# Side-chain choices in a minibinder for a bacterial outer membrane beta-barrel protein

The target is a bacterial outer membrane protein beta-barrel domain-containing protein.

Target sequence: MKYNSERKNRTYHNLYFICSCMILVFSLSIQAQQTNLTKNFGIGSQGATPAFGGVSLRYNGLAPVYLQTVGRFILDDENADHMLGAGVSYAIFEHSGKWNQARLYFTLEGGWRYHKTMDTEKVIVETTTLAAGLAFGGELVFSLGGIPLGLNISIGQGIGRDITSTQSMGIAGVYVGAGIHAYF

Starting minibinder: MIEFFLAFLDIAEPLLEKELERLKEAHKNEKSKKRKQFYGDDIGAVAAALGLTKALQAIARALNN

The predicted pose of the binder on its target:
Amino acid sequence: MKYNSERKNRTYHNLYFICSCMILVFSLSIQAQQTNLTKNFGIGSQGATPAFGGVSLRYNGLAPVYLQTVGRFILDDENADHMLGAGVSYAIFEHSGKWNQARLYFTLEGGWRYHKTMDTEKVIVETTTLAAGLAFGGELVFSLGGIPLGLNISIGQGIGRDITSTQSMGIAGVYVGAGIHAYF
Amino acid sequence: MIEFFLAFLDIAEPLLEKELERLKEAHKNEKSKKRKQFYGDDIGAVAAALGLTKALQAIARALNN
């Protein structure tokens, strides 16, 4: 029997990137305060091409080396979308101002994604993606109600492979990353 | 100091626009349903990154004043 439904969770990572942008616009209305913006731990959301995205954790305690991991775990009767990625960033430039902190960095990231769907012929399609990327990025951290909030983008080069039960397909392209994190 | 961060964003914006156009063309021409969906997902991610870049440019310019 064919069952094909789009669940809100399958488009969820794009939607919360949009919500993160709206939070940014709201934050422009908040008067800046001098706070301690140097925190070791971060949590938020991060997305990257090709096809990575999810809840992100960061550790900045080894400055100028920053560690990160991203994951999502979505399971449905007919669908699965699991992704786990990890990366390391090296800060090339940091500026700490009165109410903001800006970083420029190099990032090396790698990851794994498993994706299962049912096609229109009721055949389950399982795909495993292995990918890696090397990118240059920037992050701006500012205070929102006393909480350091960082917004980042990165651009670079990525490679990977899509693997199914019947074939393996190489992928390559521009690595694009973006995210939002709260630090503590 | 923010000027370096703004310079990065000013470089990144046209690169993201170029990549977005490349992905849209690849999506339009792709016949494989699986590959077409893959390009579609990447289009969304790059478009979001471009929007964030423009928002950060606005913030960085305000900070630089």

All structures and binding outcomes here come from computed models of the complex, not from measurements.

## The helices along the target's strands

Is the predicted effect of F5I on affinity positive, negative, or null?

Negative. The reference, meaning the best design so far, remains the starting sequence. Phe5, in binder helix 1, lies against target Ala102, Gly138, Glu139 and Leu140, whereas the isoleucine variant cannot be placed with confidence. Alanine and glycine leave a low spot on a strand surface, which a ring probably fills better than a shorter, branched side chain.

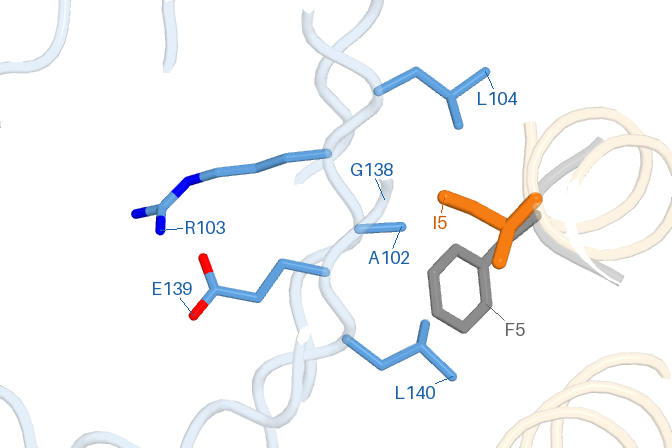
F5I near target Ala102, Gly138 and Leu140, with the old side chain in gray, the new one in orange and target residues in blue. In every panel, a dashed line is a polar contact in that particular model; the text goes by what most predictions agree on, which may be fewer bonds.

Does the K33W variant lose predicted affinity for the target?

No, it is about the same, and the edit is not kept. Lys33 in binder helix 2 has no steady partner, while tryptophan reaches target Thr117 and Asp119, and binder Asp41 gains a salt bridge to target Arg113. Added contacts do not necessarily improve a design.

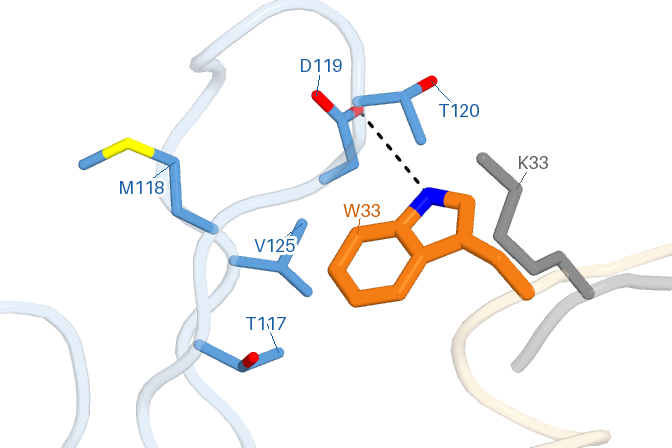
K33W beside target Thr117, Met118 and Asp119.

Only variants predicted to bind better are worth keeping. Does L9V+E19S qualify?

It doesn't; modelled binding goes down. In helix 1 of the reference, Leu9 touches target Ile153 and Glu19 touches target Val174. The variant has no reliable pose. Both edits shorten a side chain and may put its partner out of reach, but their effects cannot be separated.

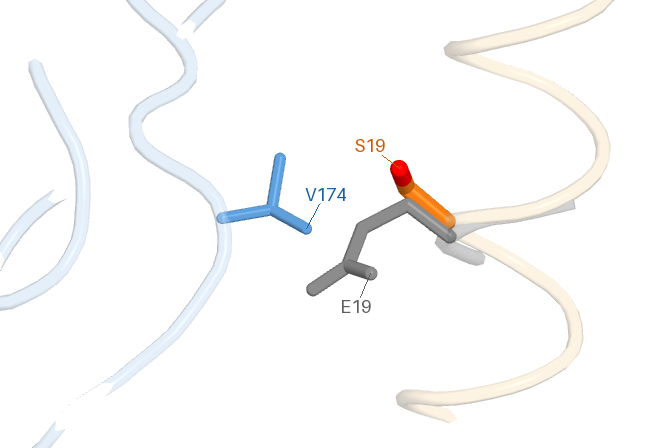
The E19S edit beside target Val174.

Does A55I raise predicted affinity, lower it, or leave it alone?

It leaves it about the same, so the reference stands. Neither alanine nor isoleucine at this helix 2 position makes lasting contact with the target, so the extra hydrophobic bulk apparently has nothing to cover.

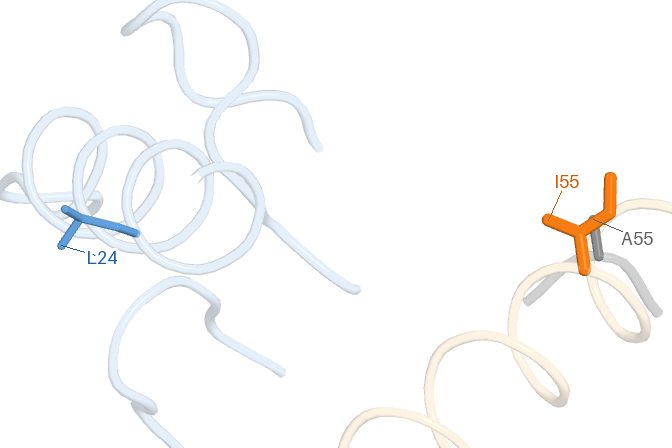
A55I shown with target Leu24.

Does F8M+R35A cost the binder affinity in the models?

Yes, a great deal. Binder Phe8 in helix 1 covers target Leu104, Phe136, Gly137, Gly138 and Ile153, while Arg35 in helix 2 only grazes target Met169. No dependable pose emerges for the variant. Losing the ring is the likelier cause, although this pair alone cannot show that.

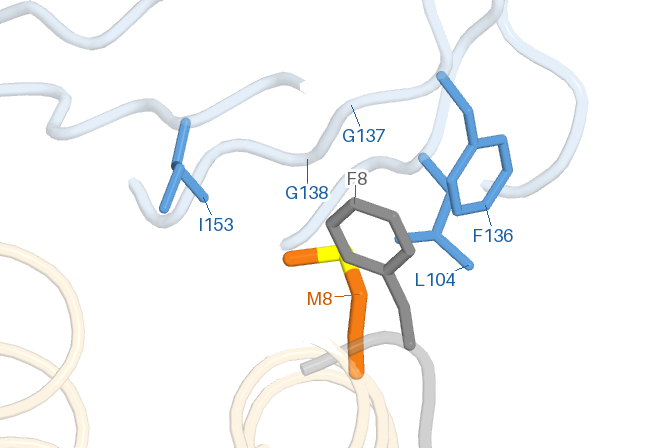
The F8M edit among target Leu104, Phe136, Gly137, Gly138 and Ile153.

If the budget covers only predicted improvements, does E19R make the cut?

No, binding is expected to weaken. Binder Glu19 rests against target Val174, and with arginine the binder's placement becomes uncertain. Both serine and arginine here appear in poorer variants, which hints that glutamate's charge or shape matters. A contact with valine does not explain a charge preference.

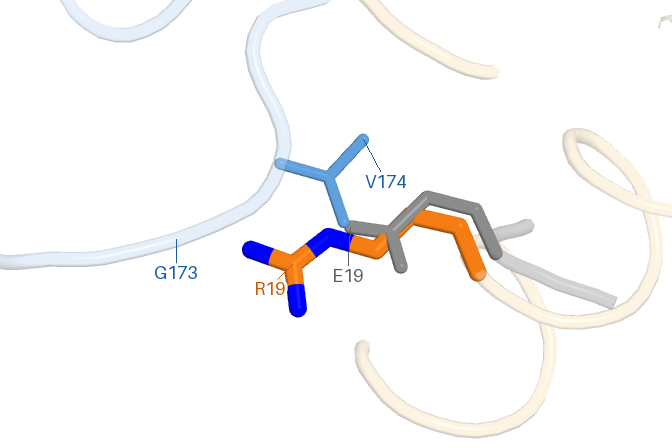
E19R next to target Gly173 and Val174.

Is the computed effect of F8L favorable, unfavorable, or neutral?

Strongly unfavorable. This edit isolates binder Phe8, and without its ring over target Gly137 and Gly138 the complex has no trustworthy pose. Glycines expose the flat backbone of a strand, and an aromatic ring can probably lie on it in a way that leucine, though also hydrophobic, cannot.

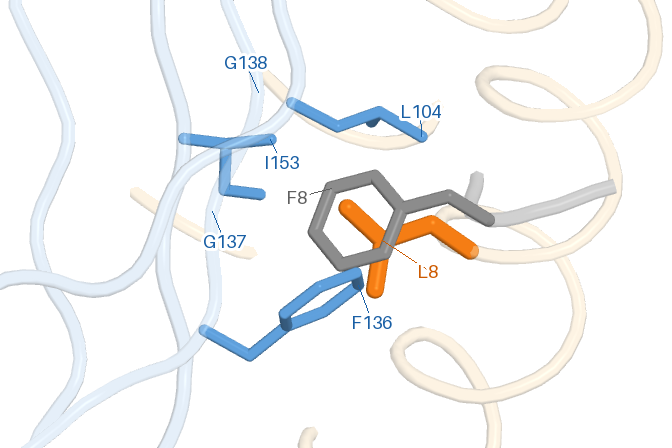
F8L over target Gly137 and Gly138, with Leu104, Phe136 and Ile153.

Is the L56F variant expected to lose affinity?

Yes, it is. Leu56 in binder helix 2 sits against target Leu140 and Leu151, and the phenylalanine variant cannot be positioned reliably. A broad, rigid ring may fit poorly between these leucines, even though rings suit the glycine patch nearby.

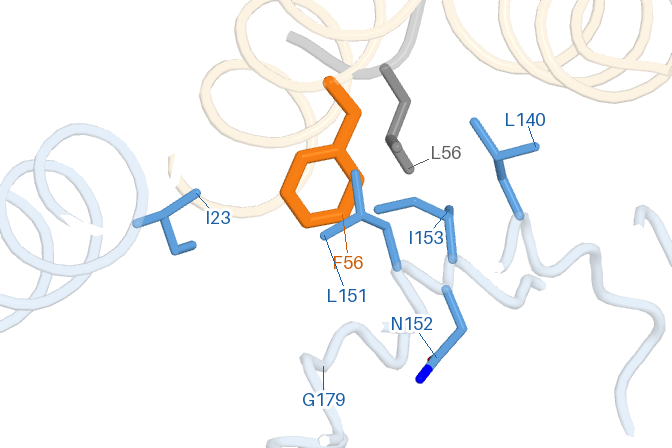
L56F near target Leu140, Leu151 and Ile153.

Does F4L+V46I earn a place among variants predicted to improve binding?

It doesn't; computed binding falls. Binder Phe4 in helix 1 meets target Phe93, and binder Val46 in helix 2 meets target Val176. The variant's pose is too uncertain to read. A lost aromatic pairing, crowding at position 46, or both could be responsible.

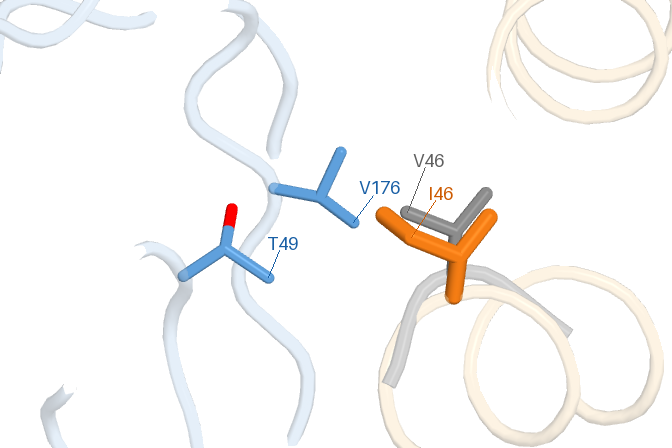
The V46I edit beside target Thr49 and Val176.

Is the modelled effect of F8A on affinity positive, negative, or null?

Negative, by a wide margin. Alanine removes the binder ring that stretches across the glycines between target Leu104 and Ile153, and no convincing pose remains. A methyl group presumably leaves most of that patch uncovered.

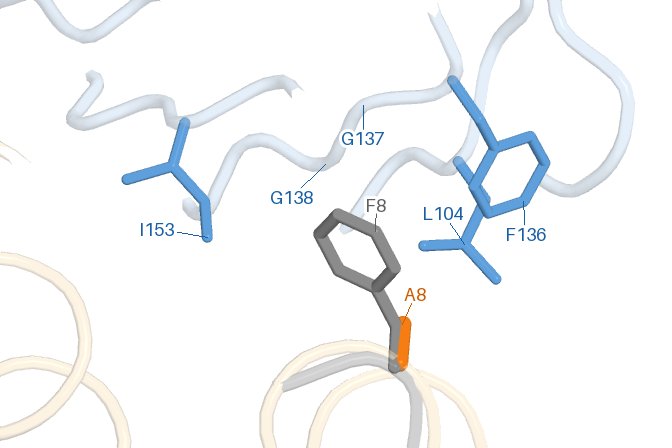
F8A, laid onto the earlier design's pose, with target Leu104, Phe136, Gly137, Gly138 and Ile153.

Does the L56M variant lose predicted affinity?

No, it gains a great deal and becomes the reference. Binder Met56 keeps leucine's contacts with target Leu140 and Leu151 and extends to Asn152 and Ile153. The pose shifts too: binder Ile2 meets target His95, binder Phe5 reaches target Leu104, and binder Leu52 exchanges target Ile153 for Ala178.

Since phenylalanine fares worse than leucine here, size alone is an unlikely explanation. Methionine's flexible, unbranched chain probably threads along the strands and lets both helices settle.

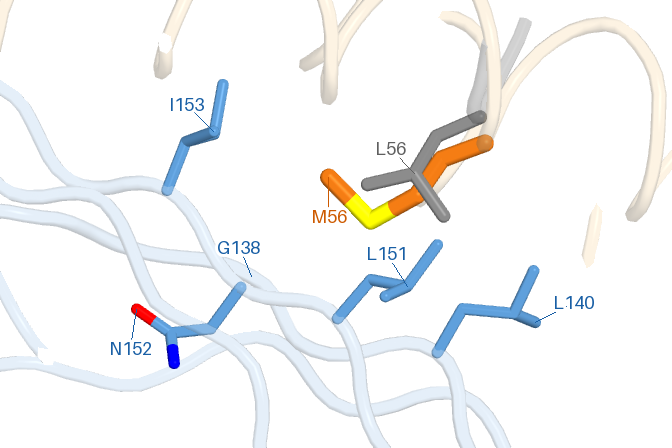
L56M among target Leu140, Leu151, Asn152 and Ile153.

With Met56 now in the binder, does F8L qualify as a predicted improvement?

It doesn't; modelled binding drops sharply. Binder Phe8 still covers the patch around target Gly137 and Gly138 in the new reference, and leucine again leaves the pose unresolved. Better packing at position 56 evidently cannot make up for the ring.

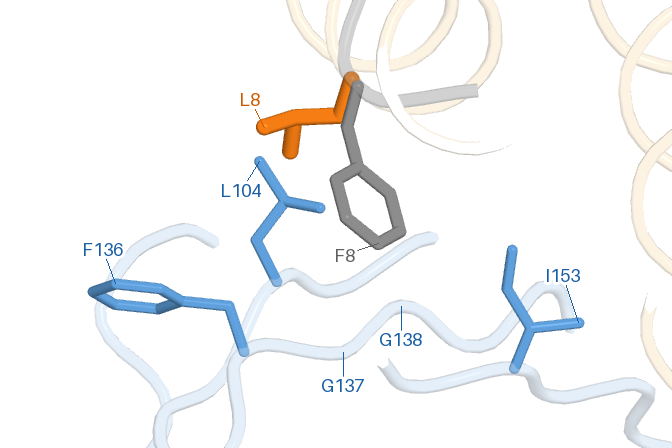
F8L in the Met56 binder, overlaid on the earlier design's pose, with target Phe136, Gly137, Gly138 and Ile153.

Does A12Y help predicted affinity, hurt it, or make no difference?

It hurts badly. Ala12 in binder helix 1 only brushes target Ile153 and Ile155, and the tyrosine variant finds no settled placement. A light contact can look like spare room, but this gap is probably too narrow for a large ring.

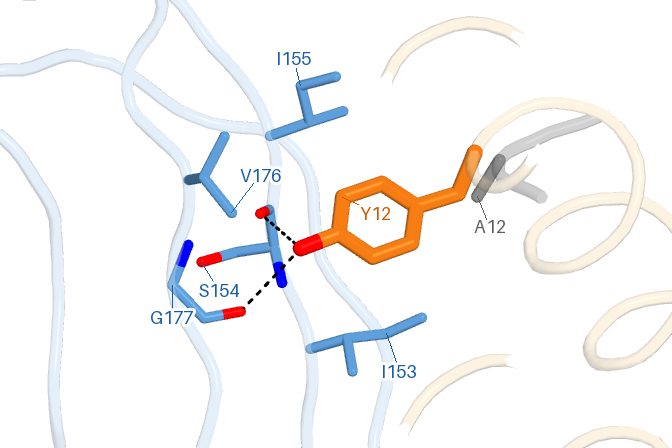
A12Y near target Ile153, Ile155 and Val176.

## The ends of helix 2

Does K34V weaken binding in the models?

No, it strengthens it, and the edit joins L56M in the reference. Binder Lys34 barely reaches target Thr127, whereas valine nestles against target His115 and Val125. Binder Gln37 also gains a hydrogen bond to target His115, and binder Phe38 settles on target Thr127. A compact nonpolar side chain seems to seat this end of the helix well enough to offset bringing binder Asp41 near the like charge of target Asp81.

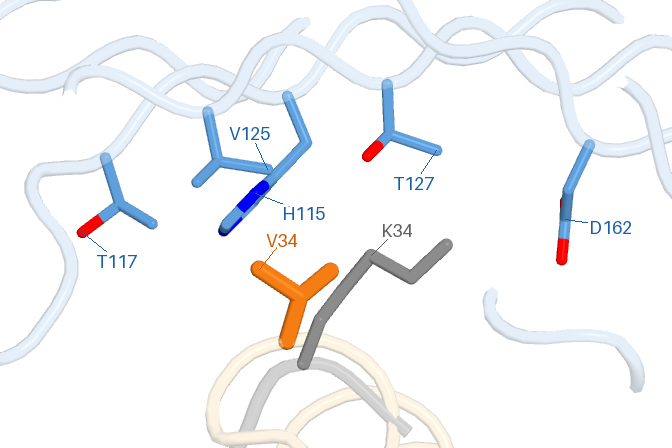
K34V beside target His115, Val125 and Thr127.

On a budget reserved for predicted gains, is L63Q worth making?

No, computed binding is flat, and the binder keeps Leu63. Leucine touches target Trp99, Asn100 and Phe142. Glutamine retains the first two and hydrogen bonds to Asn100, but binder Asn64 loses its hydrogen bonds to target His95 and Asn100, and binder Ala60 leaves target Leu140. The gain and the losses appear to cancel.

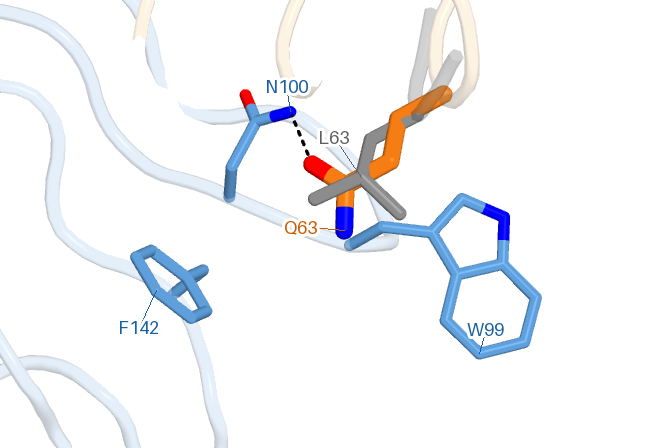
L63Q with target Trp99, Asn100 and Phe142.

## The middle of helix 2 and the start of helix 1

Is the predicted effect of F4P+A45V positive, negative, or null?

Positive, and both edits enter the reference. Binder Pro4 touches target Phe93, as phenylalanine does, and proline is generally tolerated in a helix's first turn. In helix 2, Ala45 meets only target Ala48, while valine also reaches target Gly47, Thr49 and Val176. That wider packing is a plausible source of the gain, but neither edit is tested alone, so the credit belongs to the pair.

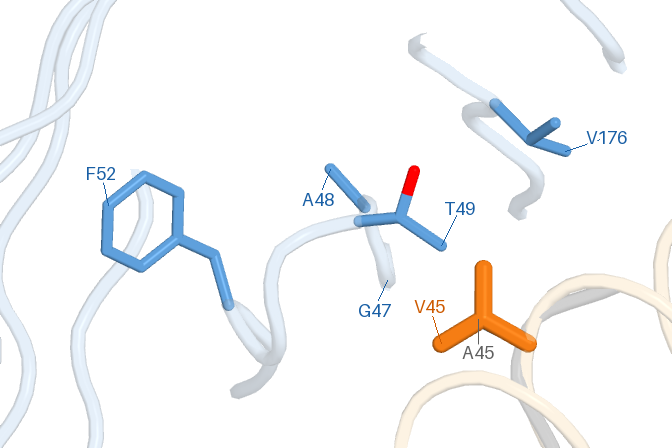
The A45V edit among target Gly47, Ala48, Thr49 and Val176.

Does the A49I variant lose modelled affinity?

Yes, and the loss is large. Binder Ala49 lightly touches target Ile153, Val176, Gly177 and Ala178. Isoleucine packs against them all, and binder Leu52 regains target Ile153. Farther along the helix, however, binder Lys33 loses its hydrogen bond to the backbone of target Met118, and binder Gln37 loses both its hydrogen bond and its packing with target His115. The larger side chain may act as a wedge that lifts that end away.

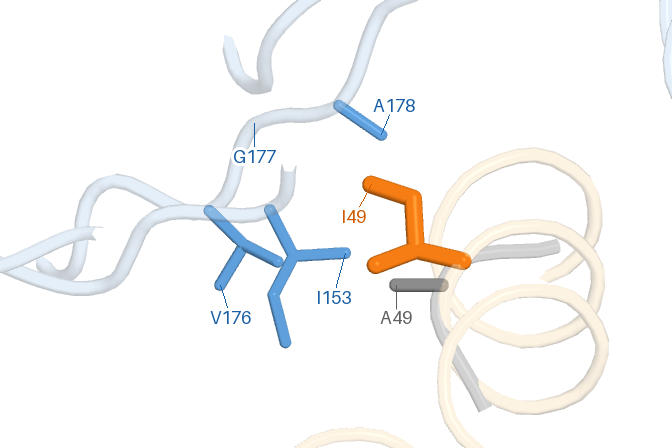
A49I, with the old binder laid onto the new pose, near target Ile153, Val176, Gly177 and Ala178.

If only a predicted rise in affinity counts, does D42E qualify?

It doesn't; expected binding stays level, and the reference is unchanged. Binder Asp42 contacts target Thr49, and the longer glutamate also reaches Pro50 in a target loop. Meanwhile binder Lys33 loses its hydrogen bond to the backbone of target Met118, so the exchange looks roughly even.

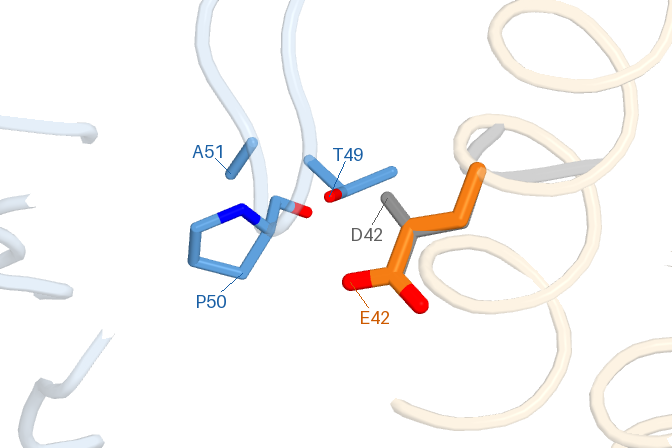
D42E beside target Thr49, Pro50 and Ala51.

## The whole interface

The best design of the series carries F4P+K34V+A45V+L56M and is predicted to bind far better than the start, with a confidently modelled interface.

Final sequence: MIEPFLAFLDIAEPLLEKELERLKEAHKNEKSKVRKQFYGDDIGVVAAALGLTKAMQAIARALNN

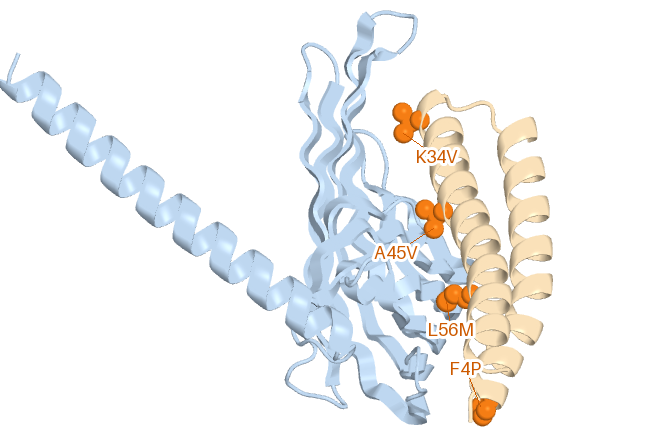
The final complex, with the target in pale blue, the binder in pale orange and side chains that differ from the start as orange spheres.

The predictions favor a largely nonpolar binder face whose side chains match the height of the target's strand surface. On helix 1, that means aromatic Phe5 and especially Phe8 over the low patch around target Gly137 and Gly138. Binder Leu9 and Glu19 are best retained, though only Glu19 is tested alone.

On helix 2, the models favor flexible Met56 against target Leu140, Leu151 and Ile153, and compact Val34 by target His115. Binder Val45, near target Ala48, is favored as a pair with Pro4.

The predictions argue against replacing the rings at binder positions 5 and 8 with aliphatic side chains, placing a ring at 56, reversing the charge at 19, or putting bulky residues at Ala12 and Ala49, where the helices appear to run close to the target. The edits tried at binder positions 33, 42, 55 and 63 bring no computed benefit. A new contact seems to help only when the rest of the interface stays seated.